# A nanobody interface with an aminoglycoside phosphotransferase domain-containing protein

The target was an aminoglycoside phosphotransferase domain-containing protein from Dothideomycetes.

Target sequence: MTCIPGKTWHEGARGRFEQTRVTTVRSLARILSKGYIGDSSEPVVDGNLRPHLELLLSSEDDQIRRFHDVGRDLFSKLDRLKILPLFVSHFDLNDVNIMVDDNCEVSGIVDWELSTPLPFGMGFCRIHTLAGEFSEKKFHMPPQFEDAEKGFWQEIWDGIPRNVRELFQANPEVVQTAVTLGTLLNAFQLDEGKVGPYNPVVVEALPKLLSYRIPLIRRSDPPYSE

Starting nanobody, numbered sequentially: QVQLQESGGGLVQPGGSLRLSCAASGSTSLIFIMGWYRQAPGKQREQVATITSSGNTKYADSVKGRFTISRDNAKNTVYLQMNSLKPEDTAVYYCNALELVNPFKAKESWGQGTQVTVSS

All structures and binding outcomes described here were computed rather than measured.

## The CDR1 side and neighbouring loops

Round 1 introduced F32V and V101K into the nanobody, and computed binding went down sharply. Phe32 in CDR1 had rested against target Val44, Leu86 and Pro117, while the backbone of Val101 in CDR3 hydrogen-bonded to target His52. The variant could not be placed reliably. Valine may have been too short to span that nonpolar patch, although the lysine could also have contributed.

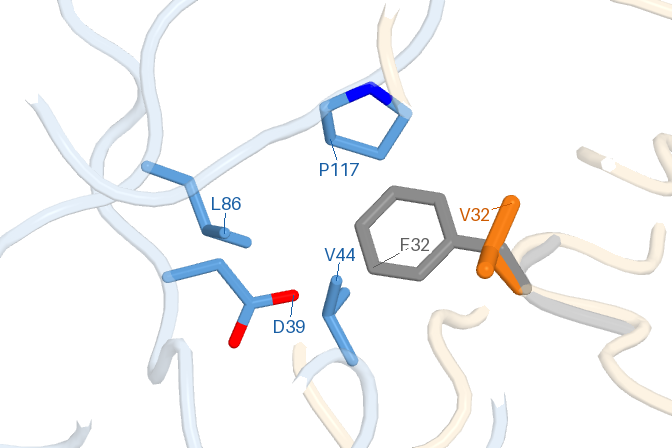
F32V overlaid on the starting pose near target Asp39, Val44, Leu86 and Pro117, with the old side chain gray, the new one orange and target residues blue. Throughout, dashed lines are the polar contacts of just the one model drawn; the text goes by what most predictions agree on, which may be fewer bonds.

Round 2, L30D with L100T, scored far below the baseline, still the starting design. Binder Leu30 had covered target Pro43, Val44 and Gly47, and binder Leu100 had met target Asn48, Thr116 and Pro117. No dependable binding mode emerged, plausibly because a carboxylate and a small polar side chain suited these largely nonpolar surfaces poorly.

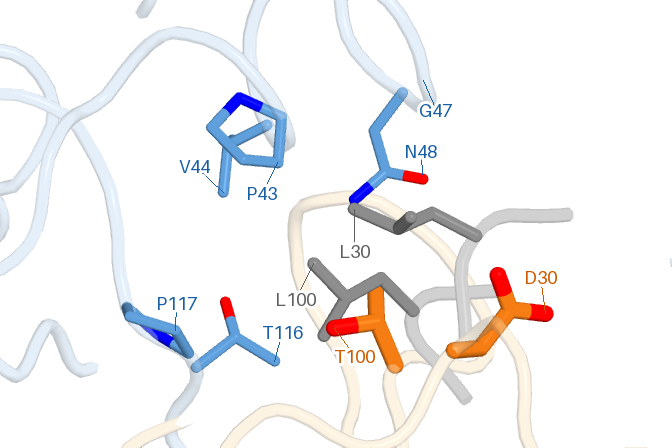
L30D and L100T with target Pro43, Val44, Gly47, Asn48, Thr116 and Pro117.

In round 3, N56Y and V101P were predicted to be strongly deleterious. Asn56 in CDR2 had only grazed target Gly38 and Asp39, and the new contacts were uncertain. Proline restricts the backbone and lacks an amide hydrogen, so it may have disturbed the bond to target His52; crowding by tyrosine was also possible.

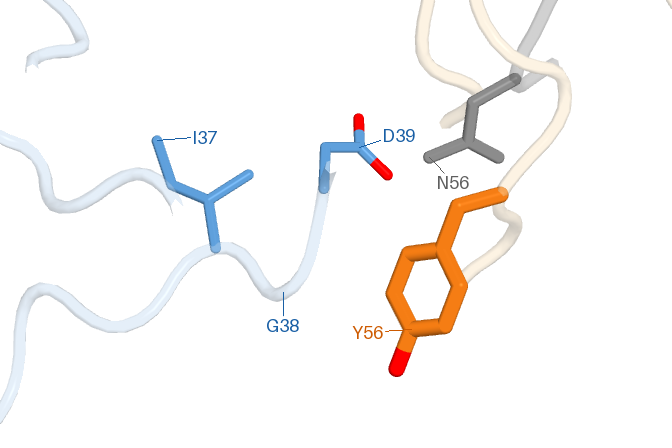
N56Y with target Ile37, Gly38 and Asp39.

Round 4 paired L30K with T52K, and predicted binding was greatly reduced. Binder Thr52 had touched and hydrogen-bonded to target Asp39. Lysine can pair with aspartate, but no convincing complex formed. The long, charged chains may have sacrificed both that compact polar contact and the nonpolar cover from binder Leu30.

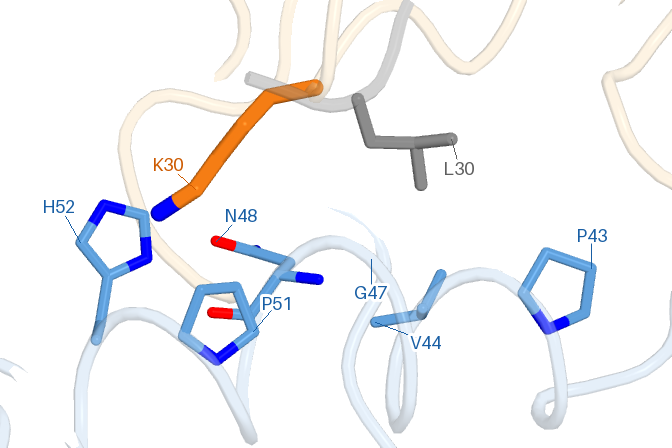
L30K overlaid on the baseline pose near target Pro43, Val44, Gly47 and Asn48.

## The pocket around the CDR3 tip

Round 5 combined N102H and F104L, which were expected to reduce affinity substantially. Binder Phe104 had occupied a pocket formed by target Phe91, Leu118, Cys125, Gly182, Leu185 and Asn186. Binder Asn102 had hydrogen-bonded to target Asp191 and, through its own backbone, to target Asn48. The variant's position was unresolved. Leucine perhaps underfilled the pocket, and histidine may have missed asparagine's bonding geometry.

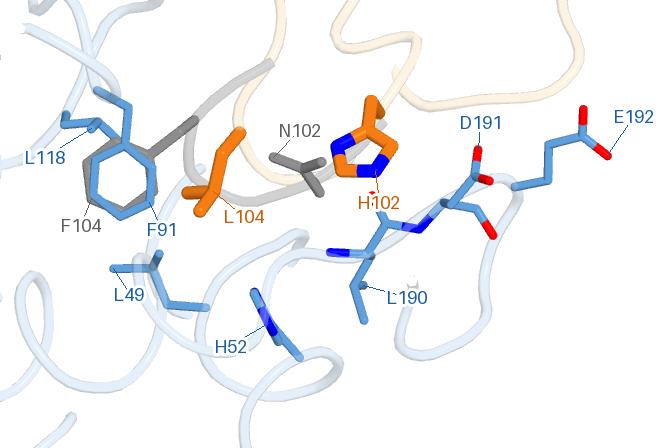
N102H and F104L with target His52, Phe91, Leu118, Leu190 and Asp191.

With F32I and F104W in round 6, computed binding went down steeply. One substitution removed the ring beside target Leu86 and Pro117, while the other enlarged the ring in the pocket. Without a trustworthy model of the complex, this round alone could not distinguish their effects.

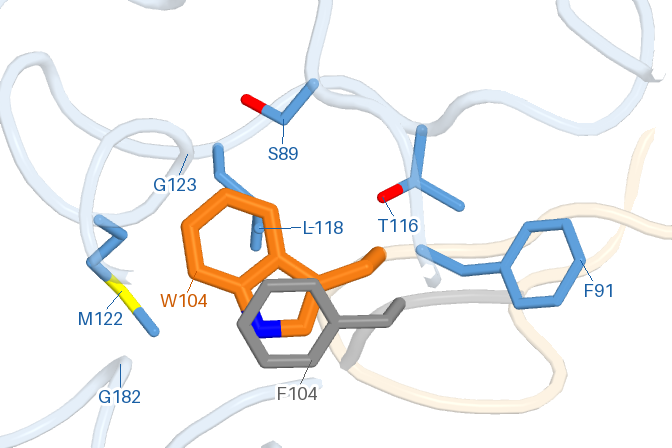
F104W overlaid on the baseline pose near target Phe91, Leu118, Met122 and Gly182.

Round 7 combined S53L with F104W, and predicted binding was improved. Binder Trp104 kept the phenylalanine's pocket contacts, reached target His90, Met122 and Gln189, and hydrogen-bonded to the backbone of target Leu185. Binder Leu53 lay against target Pro43, which serine had only brushed. Elsewhere, binder Phe32 exchanged target Val44 for Asp39, and binder Leu100 lost packing against target Asn48 and Thr116.

A fuller pocket and better cover of the proline could both explain the gain. Tryptophan could evidently be accommodated, casting suspicion on F32I in round 6. S53L and F104W were carried forward as the new baseline.

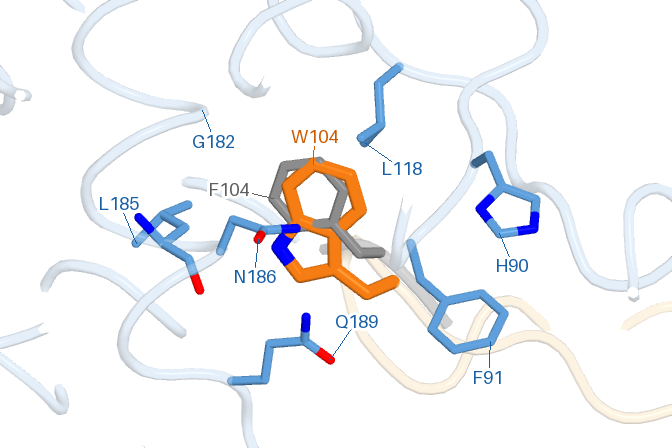
F104W with target His90, Phe91, Leu118, Gly182, Leu185, Asn186 and Gln189.

In round 8, N102F and W104T scored far below this baseline. Binder Asn102 had been touching target Leu190, with Trp104 filling the pocket, but the variant found no well-defined position. Threonine probably left much of the pocket empty, and phenylalanine may have been too bulky at its rim.

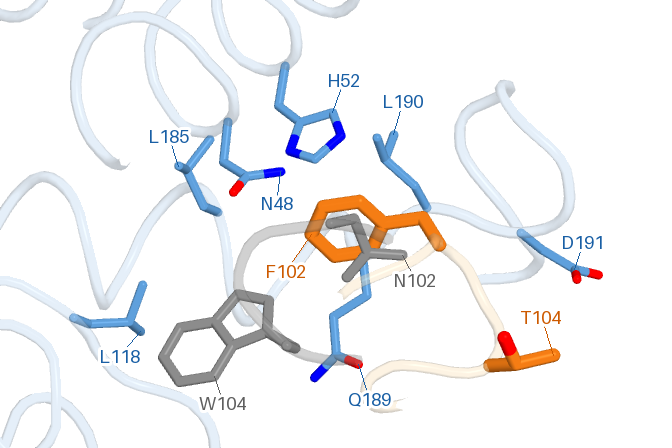
N102F and W104T overlaid on the baseline pose near target His52, Leu118, Leu185 and Leu190.

## The surface around target Pro43, Val44 and Pro117

Round 9 introduced F32L and N102G, a pair predicted to be highly deleterious. Binder Phe32 had contacted target Ile37, Asp39, Leu86 and Pro117; leucine reached only Val44 and Pro117. Binder Gly102 made a backbone hydrogen bond to target Asn48 but gave up the contact with target Leu190. Binder Leu100 also shifted its packing from target Pro117 to Val44 and Asn48. The loss may have reflected leucine's shorter reach, a more flexible CDR3, or both.

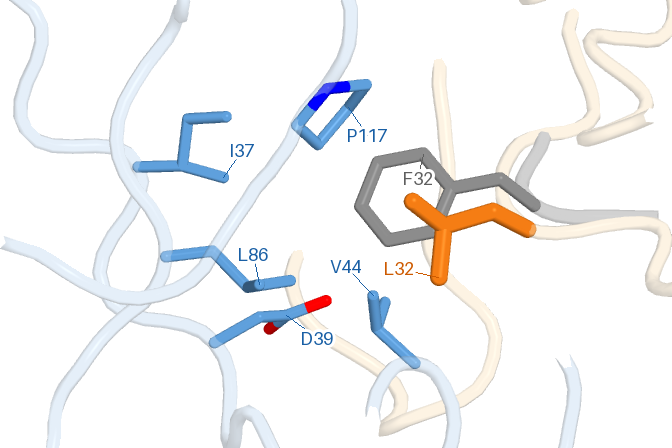
F32L with target Ile37, Asp39, Val44, Leu86 and Pro117.

After L30Y and L53V in round 10, predicted binding was much reduced. Both leucines had touched target Pro43, and Leu30 also met target Val44. The modelled arrangement was unreliable, but tyrosine may have crowded this helix while valine fell short of it.

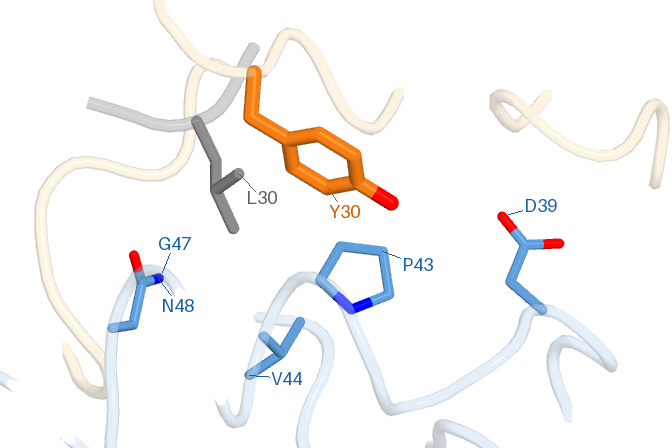
L30Y with target Asp39, Pro43, Val44, Gly47 and Asn48.

Round 11 brought L53I and G55F, which were expected to enhance affinity. Binder Ile53 retained the contact with target Pro43, whereas Phe55 made no persistent contact with the target. Binder Phe32 regained target Val44, binder Asn56 settled against target Asp39, and binder Val101 recovered its backbone bond to target His52. In exchange, binder Leu30 left target Pro43, and binder Ser54 stopped hydrogen-bonding to target Asp39.

The substituted residues' own contacts did not explain the gain, which may have come from a change in CDR2 shape. Both substitutions joined the baseline.

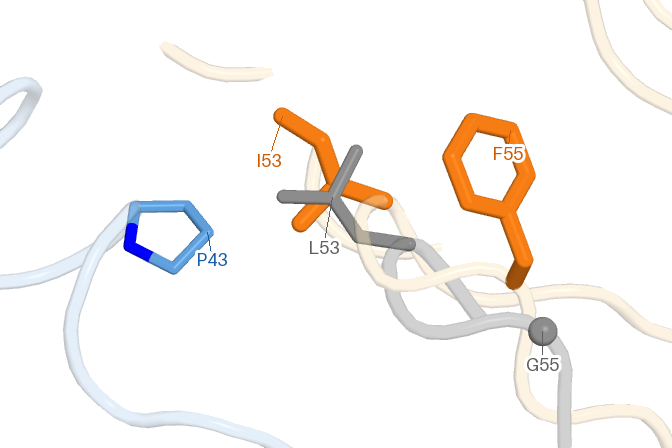
L53I and G55F with target Pro43.

Round 12 tested L30M with L100M, and computed binding went down markedly. The two leucines had rested on target Val44 and Pro117, respectively. Methionine preserved their nonpolar character, yet no credible pose resulted, suggesting that leucine's branched, less flexible shape mattered at one or both sites.

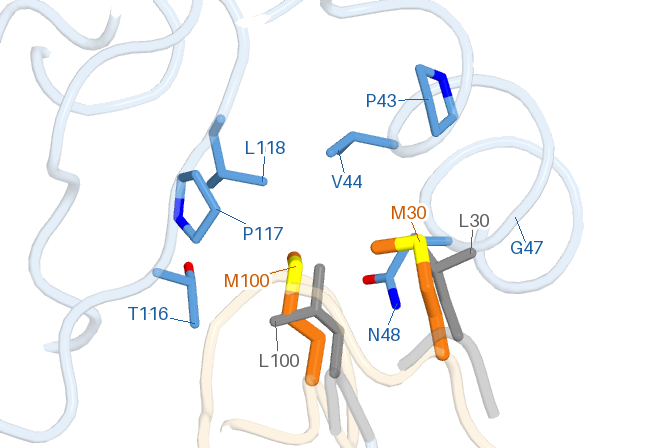
L30M and L100M with target Pro43, Val44, Asn48, Thr116 and Pro117.

In round 13, F32L and W104F scored far below the baseline. The substitutions shrank the side chains facing the target's Val44, Leu86 and Pro117 patch and its pocket, where tryptophan had reached His90, Met122 and Gly123. The new contacts could not be established. Phe104 had been workable in the starting design, so losing the ring at binder position 32 probably contributed, though the reversion may have added a cost.

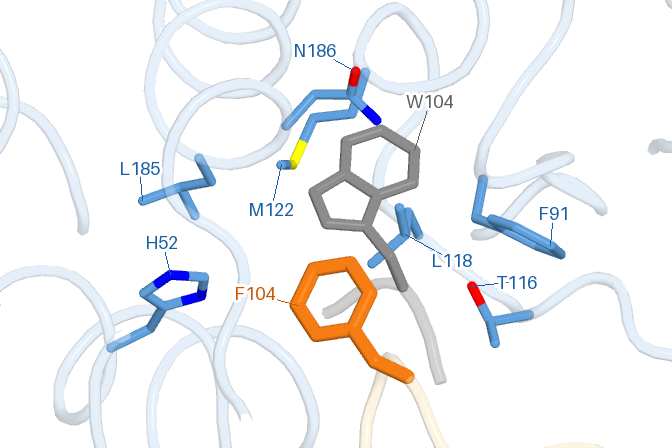
W104F with target Phe91, Leu118, Met122, Leu185 and Asn186.

Round 14, N56V with L100E, was predicted to be severely deleterious. Binder Asn56 had hydrogen-bonded to target Asp39, and binder Leu100 had leaned on target Pro117. The variant's orientation remained uncertain. Valine's side chain cannot make such a bond, and glutamate would presumably have been costly to bury against proline.

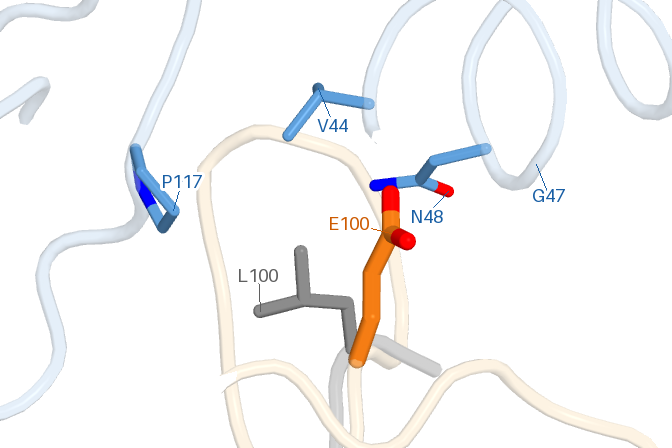
L100E overlaid on the baseline pose near target Val44, Gly47, Asn48 and Pro117.

## The interface as a whole

The best design came from round 11 and differed from the start by S53I, G55F and F104W. Its predicted binding was improved, and its interface was modelled with confidence.

Final sequence: QVQLQESGGGLVQPGGSLRLSCAASGSTSLIFIMGWYRQAPGKQREQVATITISFNTKYADSVKGRFTISRDNAKNTVYLQMNSLKPEDTAVYYCNALELVNPWKAKESWGQGTQVTVSS

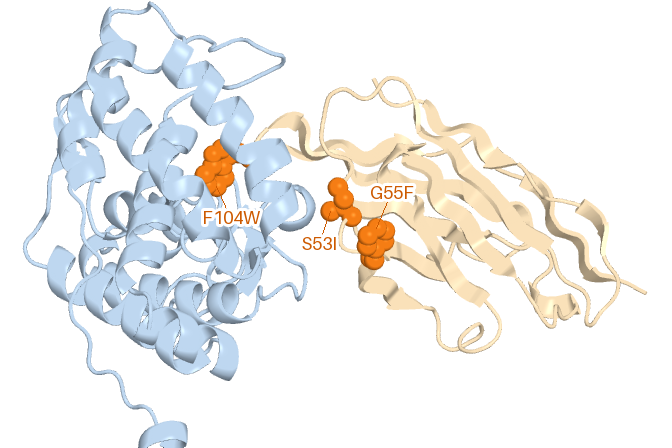
The final complex, with the target pale blue, the binder pale orange and side chains that differ from the start as orange spheres.

Because substitutions came in pairs, preferences at single positions remained inferences. The predictions favored a large aromatic residue, preferably tryptophan, at binder position 104 in the pocket around target Phe91 and Leu118. Beside it, they favored keeping binder Val101, Asn102 and Pro103, which hydrogen-bonded to target His52, Asp191 and Thr116, respectively.

Across the target's Pro43, Val44 and Pro117 surface, they favored a binder with phenylalanine at 32, leucines at 30 and 100, and isoleucine or leucine at 53. Compact hydrogen-bonding side chains at binder positions 52 and 56 suited target Asp39. The predictions argued against placing charge on the nonpolar patches, shrinking the aromatic anchors at 32 and 104, or introducing proline at 101 or glycine at 102.